# Tuning an antibody against a zinc-ribbon protein

Target, a zinc-ribbon domain-containing protein from Phascolarctobacterium (possibly one domain of it): MYCRYCGQQLPDDSAFCSKCGKKVQHDGNIAAEPVKQAAPPAEKVEHCRLELVEIDSPWSLFGNTRNKFQAVTDDGQVIYQSEKFKVSGFSYDGPEEVSKKYRDLVEKAVLTLAVDGWKKLPGCRRRWFELDFERKIKD

Starting antibody Fv: VH: EVQLQESGPGLVKPGGSLSLSCAASGFTVYDYSMSWVRQTPERGLEWVAYIRRGSDVTYAPSTVKGRFTVSRDNAKNTLYLQMNSLTSEDTAVYYCAAEEPGLYNLFTYWGQGTLVTVSS VL: DIQMTQSPASLSASVGDRVTITCRASENIDDELAWYQQKPGKSPKLLVYNADNLYEGVPSRFSGSGSGTDFSLTISSLQPEDFATYYCQHAFNPPYTFGSGTKLEIK

Here is the predicted structure of the unmutated complex.
């Protein structure tokens, strides 16, 4: 089987991806509760995700868009925003990881979130920059 | 040729302060993410300060947060570490380090290290 | 903070031997692990990054492997200049922490 987050080939009985650490979904049902495992400990955590947000799509023959990275909590609060940047309409899957420009922006986001106590979780959702984070809620 | 040179050794009493400097040549400190890493025989290597290239974003681990501050002077091409409220646990060899562009969160260039001793 | 556990702490070997040292992370760090070599009186030198990528100028007898939590560094045929202390370091979440080191000594 394959990890749906990073594409790593895994043994068919894997519970977690050995590369990205994301939980493997054996039936693929999104409605299936990941919580069928043991109840969370008394410790409370909050989550955010890094995402690419298109700001606008200026009229252009090349389809270039203006974008930013932002981190958004589960309840929709934006807690981080990068500077704005252009993404070429010729980019197959958006910002490429090999680009120093885009990689630098993502690493800056990770560091800034870490200063505020956020820990990056292993792996990514679909694209290399679609990262998940968690932070312990202070009692 | 890339070179990093830390300031000479320092001796300071507990509770005191010390500022380390690291002169860089062969590259511009603003364009490189820079770190301070310290070493003792008992605790090994410990990352203690970081300043991100092209910005003023910094990080310090909880062991030194609030006591250690990293900064740079681009005109002098020099990295600094301000250390306050020092204890004997801060006695170590301190290295200045730089992250090669394209490699992330790594220490590709190192200075020779400078000894900081915190003792009565 | 992510804890990095190296083993063995020390190892004696002869020139020409094949040596493997290991590093375990306390949590999944993907493949974001580096290896460094340090000789007495010198600063560390990067050998391997991203678990298995050899840094420029490092001899091909060095190789790294692993992902998730378990990683290793292998020297396929020891040379006299390889007797040193080796450290792993994760690059996953700040603070970036190091293993305690493996001292490789000549037998």
């Amino acid at each position: 089987m394959y990890c749906r987050y990073c594409g790593q080939q895994l043994p068919d009985d894997s519970a977690f991806c050995s590369k990205c650490g994301k939980k493997v979904q054996h039936d693929g049902n999104i409605a299936a509760e990941p919580v069928k495992q043991a109840a969370p400990p008394a410790e409370k955590v909050e989550h955010c995700r890094l995402e690419l947000v298109e700001i606008d799509s200026p009229w252009s023959l090349f389809g270039n868009t203006r974008n930013k990275f932002q981190a958004v909590t589960d309840d929709g609060q934006v807690i981080y925003q990068s500077e704005k940047f252009k993404v070429s309409g010729f980019s197959y899957d958006g910002p490429e990881e090999v680009s120093k420009k885009y990689r630098d922006l993502v690493e800056k986001a990770v560091l800034t979130l870490a200063v505020d106590g956020w820990k990056k979780l292993p792996g990514c959702r679909r694209r290399w920059f679609e990262l998940d984070f968690e932070r312990k809620i202070k009692d | 040729e890339v070179q990093l040179q830390e300031s000479g050794p320092g001796l300071v009493k507990p509770g005191g302060s010390l500022s380390l400097s690291c002169a860089a040549s062969g590259f511009t400190v603003y364009d490189y993410s820079m770190s301070w890493v310290r070493q003792t025989p008992e605790r090994g290597l410990e990352w203690v300060a970081y300043i991100r290239r092209g910005s003023d974003v910094t990080y310090a681990p909880s062991t030194v947060k609030g006591r250690f501050t990293v900064s740079r002077d681009n005109a002098k091409n020099t990295l600094y570490l301000q250390m306050n409220s020092l204890t004997s646990e801060d006695t170590a060899v301190y290295y200045c380090a730089a992250e090669e562009p394209g490699l992330y969160n790594l220490f590709t260039y190192w200075g020779q290290g400078t000894l900081v001793t915190v003792s009565s | 903070d992510i804890q990095m556990t190296q083993s063995p702490a020390s190892l004696s070997a002869s020139v020409g031997d094949r040596v493997t040292i290991t590093c375990r992370a306390s949590e999944n760090i993907d493949d974001e692990l580096a290896w460094y070599q340090q000789k007495p009186g010198k600063s560390p030198k990067l050998l391997v990054y991203n678990a298995d990528n050899l840094y420029e100028g490092v001899p091909s007898r060095f190789s790294g492997s692993g992902s998730g939590t378990d990683f290793s560094l292998t020297i396929s045929s020891l040379q006299p200049e390889d007797f040193a202390t080796y450290y792993c370091q994760h690059a996953f979440n700040p603070p970036y922490t190091f293993g305690s080191g493996t001292k490789l000594e000549i037998k």

Residues are numbered sequentially along each chain, not by an antibody scheme. All structures and outcomes here are computed, and none has been checked by experiment.

The site is a helix and a neighbouring loop. Initially, the heavy-chain CDRs meet the helix around target Asp104, Glu107, Lys108 and Leu111, while the light-chain CDRs mainly meet the loop from Lys119 to Gly123. Each mutant is compared with the working design, the best so far.

## 1. Heavy-chain 102 and 104

Q: What do p.Gly102Tyr and p.Tyr104His do in CDR-H3?

A: The modelled interaction gets weaker, and neither is kept. Tyr102 rests on target Lys100, which glycine only grazed. His104 retains the tyrosine's packing on target Arg103 and Glu107, reaches Asp104 and hydrogen-bonds to Glu107. The antibody adopts a different pose, and these added contacts do not explain the loss.

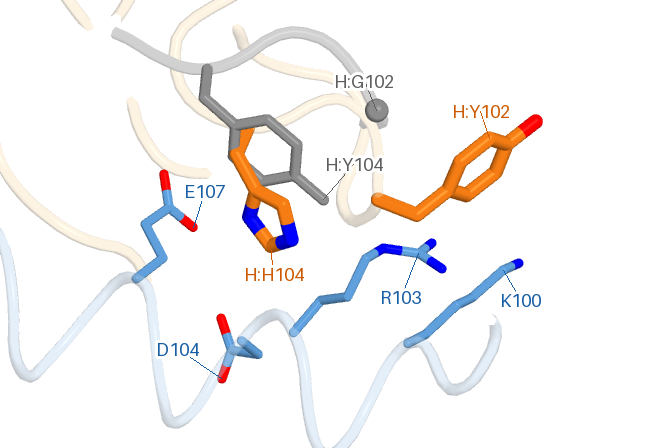
Heavy-chain p.Gly102Tyr and p.Tyr104His with target Lys100, Arg103, Asp104 and Glu107, showing old side chains in gray, new ones in orange and target residues in blue. In every panel, a dashed line is a polar contact in that particular model; the text counts only contacts that most of the models share.

## 2. Heavy-chain 52

Q: How does p.Arg52Trp fare in CDR-H2?

A: It comes out ahead in the prediction and becomes the working design. Arginine made a salt bridge and a backbone hydrogen bond with target Asp104 and touched Lys108 and Leu111. Tryptophan trades those polar bonds for packing across Asp104, Glu107, Lys108 and Leu111. The pose shifts, and heavy-chain Tyr104 now touches and hydrogen-bonds to Asp104. A broad ring probably suits the surface formed by leucine and the carbon stems of charged side chains.

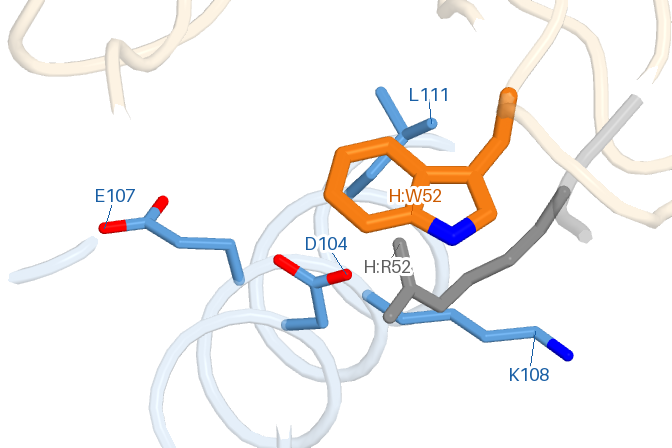
Heavy-chain p.Arg52Trp with target Asp104, Glu107, Lys108 and Leu111.

## 3. Light-chain 93

Q: What follows from p.Asn93Tyr in CDR-L3?

A: The mutant is predicted to bind much more weakly and is dropped. Asparagine lay against target Lys119 and Lys120 and hydrogen-bonded to the Lys120 backbone. Tyrosine finds no lasting contact, and the pose moves. Its ring may be too bulky to sit this close to the loop.

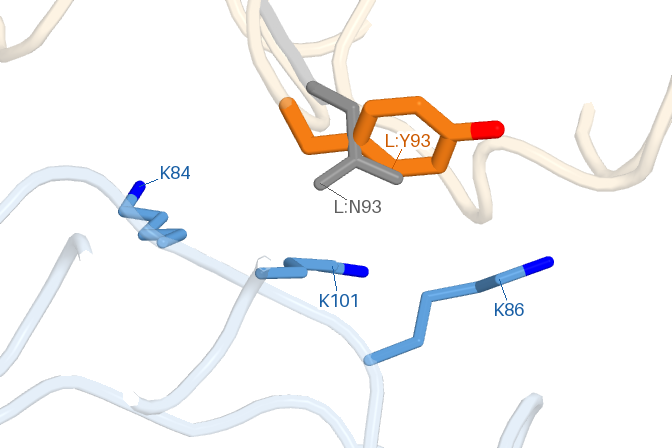
Light-chain p.Asn93Tyr with target Lys84, Lys86 and Lys101, the old binder overlaid on the new pose.

## 4. Heavy-chain 57 and light-chain 93

Q: What about heavy-chain p.Val57Leu, in CDR-H2, with light-chain p.Asn93Thr?

A: The modelled interaction gets stronger, and both are carried forward. Valine touched only target Leu111, whereas the longer leucine also reaches Lys108 and Thr112. Threonine gives up contact with target Lys119 but preserves the packing and backbone hydrogen bond at Lys120. As the pose shifts, light-chain Glu27 gains a salt bridge to Lys119. Either mutation, or both, could supply the benefit.

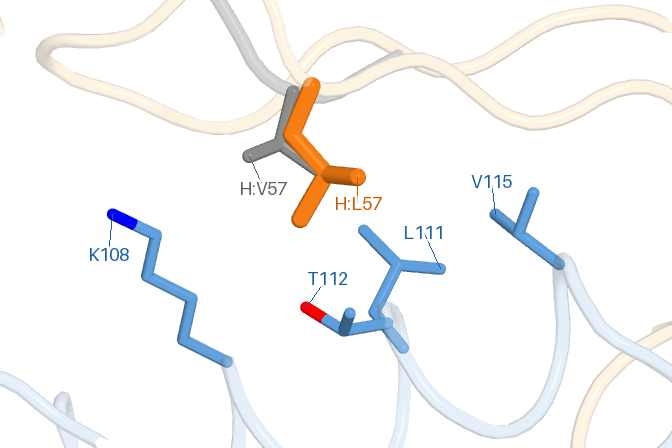
Heavy-chain p.Val57Leu with target Lys108, Leu111, Thr112 and Val115.

## 5. Light-chain 30 and 94

Q: What happens with p.Asp30Arg in CDR-L1 and p.Pro94Arg in CDR-L3?

A: The pair falls far behind in the prediction and is discarded. Asp30 formed a salt bridge with target Arg125, and Pro94 rested on Ala114. The mutant cannot be placed reliably, so its contacts are unknown. Added positive charge near a basic loop and the loss of a compact, rigid proline are both plausible causes.

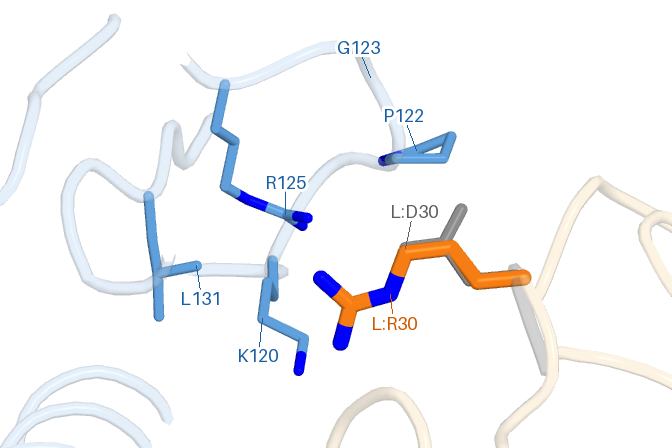
Light-chain p.Asp30Arg, overlaid on the earlier design's pose, with target Lys120, Pro122, Gly123, Arg125 and Leu131.

## 6. Heavy-chain 104 and light-chain 92

Q: How do heavy-chain p.Tyr104Phe and light-chain p.Phe92Val, both in third CDRs, perform?

A: Predicted binding is weaker, so the working design stands. Phe104 covers the same target residues as tyrosine but lacks the hydroxyl that bonded to Asp104. Val92 keeps a backbone hydrogen bond to target Lys120 but loses the ring's packing on Lys120, Leu121 and Pro122. Either loss could matter.

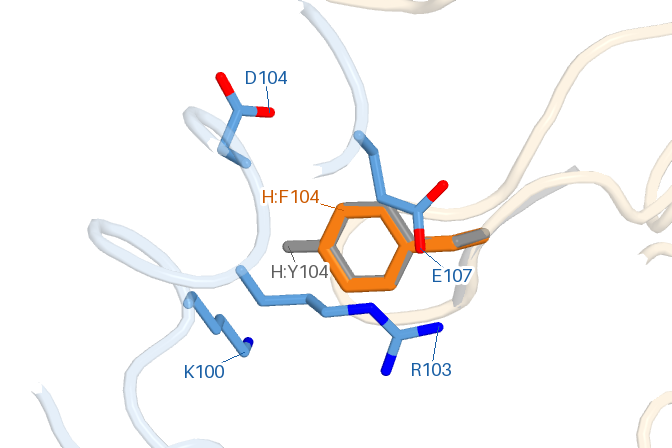
Heavy-chain p.Tyr104Phe with target Lys100, Arg103, Asp104 and Glu107.

## 7. Heavy-chain 57 and light-chain 93

Q: What comes of heavy-chain p.Leu57Arg with light-chain p.Thr93Asn?

A: This mutant comes out behind in the prediction and is set aside. Arg57 touches only target Thr112, leaving Lys108 and Leu111, perhaps because a charged side chain fits poorly there. Asn93 holds Lys120 as threonine did and regains Lys119. In the shifted pose, light-chain Asp30 picks up target Pro122 and Gly123, but Glu27 loses its salt bridge.

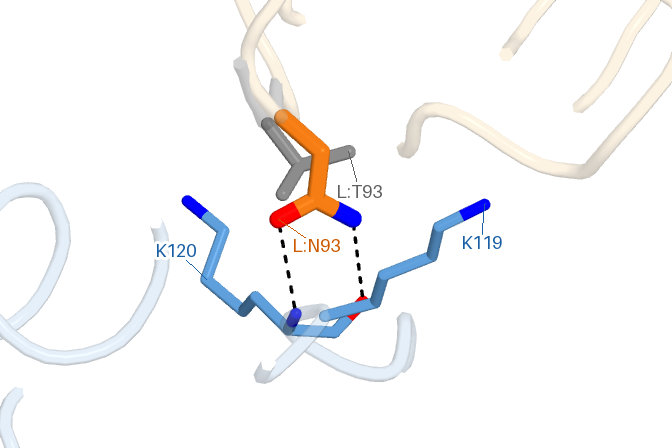
Light-chain p.Thr93Asn with target Lys119 and Lys120, the old binder overlaid on the new pose.

## 8. Heavy-chain 57 and light-chain 28

Q: Where do heavy-chain p.Leu57Tyr and light-chain p.Asn28Leu lead?

A: The modelled interaction gets much weaker, and both are left out. Tyr57 keeps target Leu111 and Thr112 but exchanges Lys108 for Val115. In CDR-L1, Leu28 sits on target Pro122 just as asparagine did. These modest changes do not account for so large a drop.

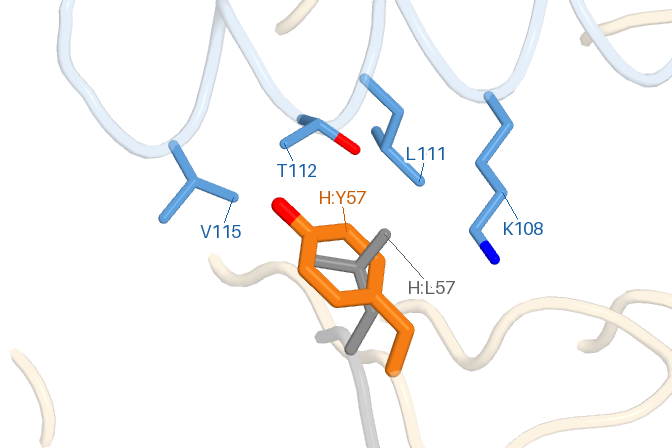
Heavy-chain p.Leu57Tyr with target Lys108, Leu111, Thr112 and Val115.

## 9. Heavy-chain 52

Q: What does p.Trp52Arg do in the current working design?

A: It is predicted to bind more weakly, and tryptophan stays. Arginine recovers its hydrogen bond to the target Asp104 backbone, without the earlier salt bridge, and no longer packs on Asp104 or Glu107. Heavy-chain Leu57 also loses Lys108. This lone reversal supports the idea that broad coverage matters here.

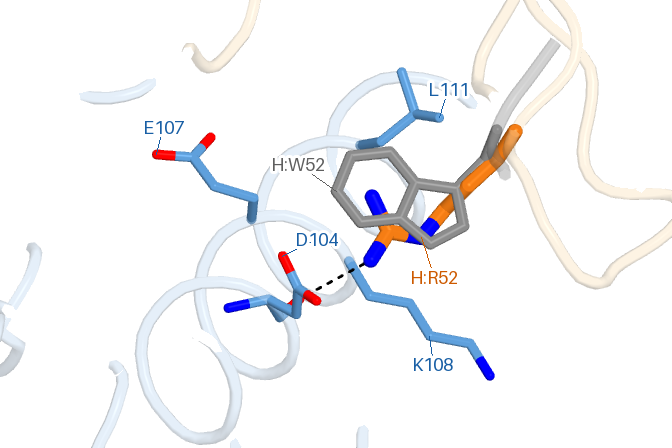
Heavy-chain p.Trp52Arg with target Asp104, Glu107, Lys108 and Leu111.

## 10. Heavy-chain 53 and light-chain 30

Q: What is the effect of heavy-chain p.Arg53Lys, in CDR-H2, with light-chain p.Asp30Glu?

A: The pair is predicted to bind more tightly and joins the working design. Lysine keeps the salt bridge to target Asp104 while avoiding arginine's close approach to the like-charged Lys100. Glutamate, a carbon longer than aspartate, keeps the bridge to Arg125 while also touching Pro122 and hydrogen-bonding to the Gly123 backbone. Less repulsion and longer reach may both contribute.

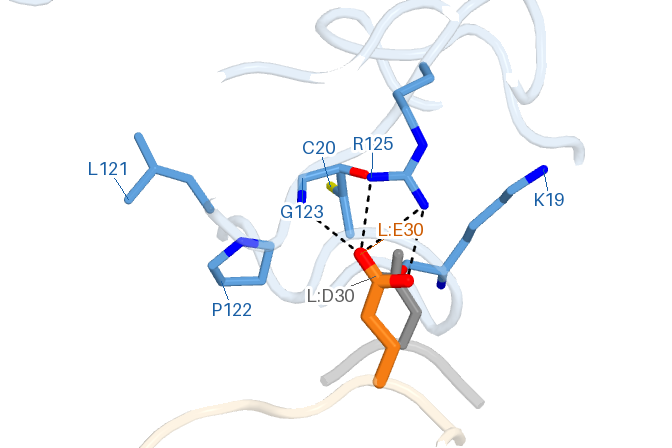
Light-chain p.Asp30Glu with target Lys19, Cys20, Leu121, Pro122, Gly123 and Arg125.

## 11. Heavy-chain 53 and 57

Q: How do p.Lys53Arg and p.Leu57Tyr fare together?

A: Predicted binding drops sharply, and neither is adopted. Arg53 bridges to target Asp104 as lysine did, but Tyr57 lacks leucine's contact with Lys108. The pose shifts, and heavy-chain Trp52 comes off Asp104. Both mutants carrying Tyr57 do badly, suggesting that its ring fits poorly, though it is never tested alone.

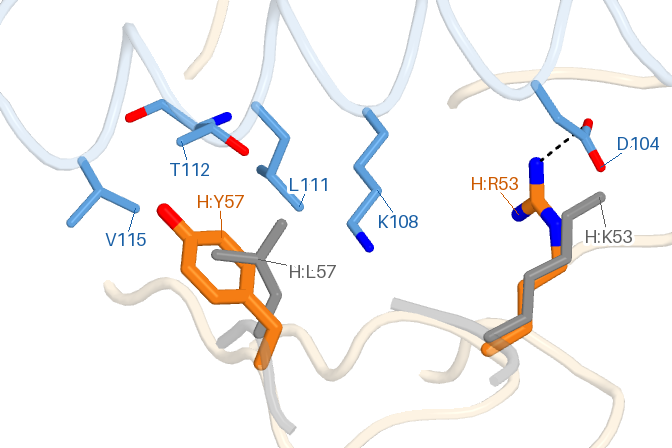
Heavy-chain p.Lys53Arg and p.Leu57Tyr with target Asp104, Lys108, Leu111, Thr112 and Val115.

## 12. Heavy-chain 52 and 102

Q: What results from p.Trp52Glu with p.Gly102Trp?

A: The modelled interaction weakens, so the working design is unchanged. Of tryptophan's partners, Glu52 retains only target Lys108, and it brings negative charge near an acidic stretch. Trp102 makes no persistent contact where glycine brushed Lys100, and heavy-chain Lys53 now lies near that like charge. Lost coverage at 52 is a likely contributor.

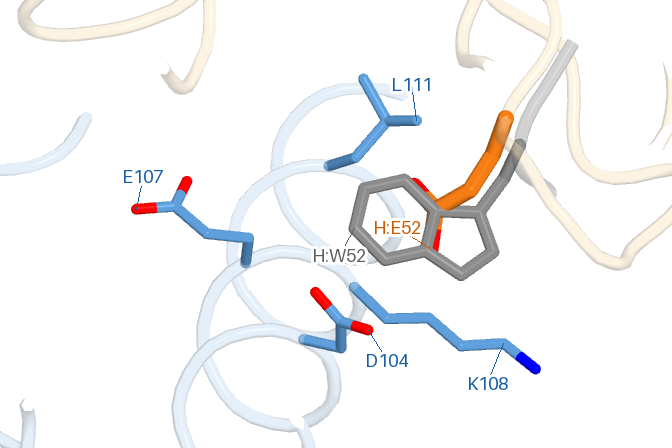
Heavy-chain p.Trp52Glu with target Asp104, Glu107, Lys108 and Leu111.

## 13. Heavy-chain 50

Q: What does p.Tyr50Arg do in CDR-H2?

A: The prediction is about level, and tyrosine is retained. Both side chains lie against target Leu111, so arginine's carbon stem may stand in for the ring.

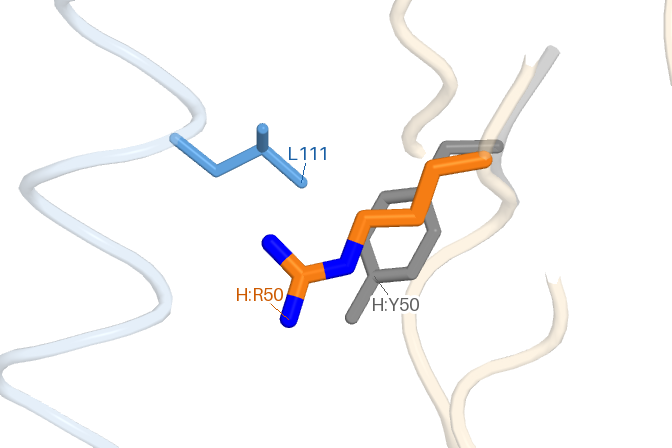
Heavy-chain p.Tyr50Arg with target Leu111.

## 14. Heavy-chain 101

Q: What does p.Pro101Lys do in CDR-H3?

A: Predicted binding hardly changes, and proline remains. Each residue only skims target Lys100, so this position probably contributes little.

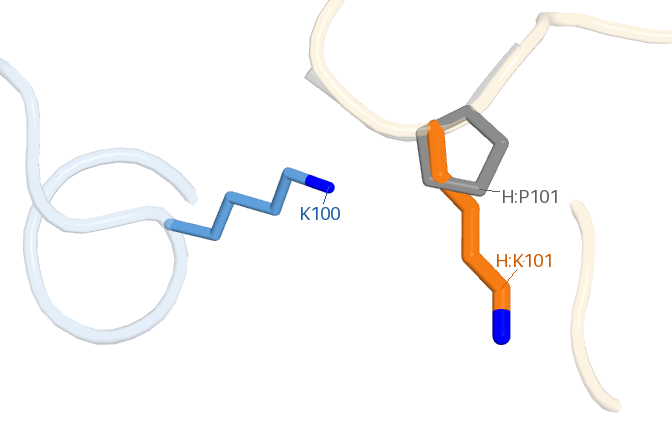
Heavy-chain p.Pro101Lys with target Lys100.

## The final design

The best design is mutant 10, carrying heavy-chain p.Arg52Trp, p.Arg53Lys and p.Val57Leu with light-chain p.Asp30Glu and p.Asn93Thr. It is predicted to bind far more tightly than the start, with a confidently modelled interface.

Final sequence: VH: EVQLQESGPGLVKPGGSLSLSCAASGFTVYDYSMSWVRQTPERGLEWVAYIWKGSDLTYAPSTVKGRFTVSRDNAKNTLYLQMNSLTSEDTAVYYCAAEEPGLYNLFTYWGQGTLVTVSS VL: DIQMTQSPASLSASVGDRVTITCRASENIEDELAWYQQKPGKSPKLLVYNADNLYEGVPSRFSGSGSGTDFSLTISSLQPEDFATYYCQHAFTPPYTFGSGTKLEIK

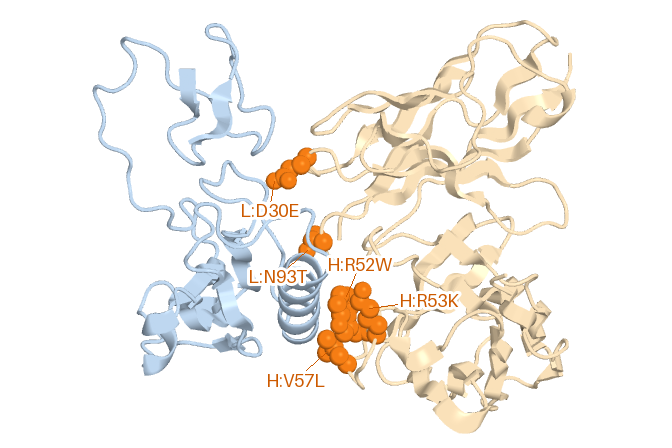
The final complex, with the target in pale blue, the binder in pale orange and side chains that differ from the start as orange spheres.

## What this target wants

On the helix, the predictions favor broad packing from target Asp104 to Thr112, with tryptophan at heavy-chain 52 and a medium aliphatic leucine at 57. Heavy-chain Lys53 and the Tyr104 hydroxyl satisfy target Asp104, while Asn105 bonds to Glu107.

On the basic loop, they favor acidic light-chain residues: Glu27, Glu32 and Glu30 pair with target Lys119, Lys120 and Arg125, respectively. An aromatic ring at light-chain 92 covers the loop, and a small polar side chain at 93 holds its backbone.

The clearest things to avoid are arginine at heavy-chain 52 and tyrosine at light-chain 93. Paired mutations also argue, less directly, against glutamate at heavy-chain 52, tyrosine or arginine at 57, large rings at 102, and arginines at light-chain 30 and 94.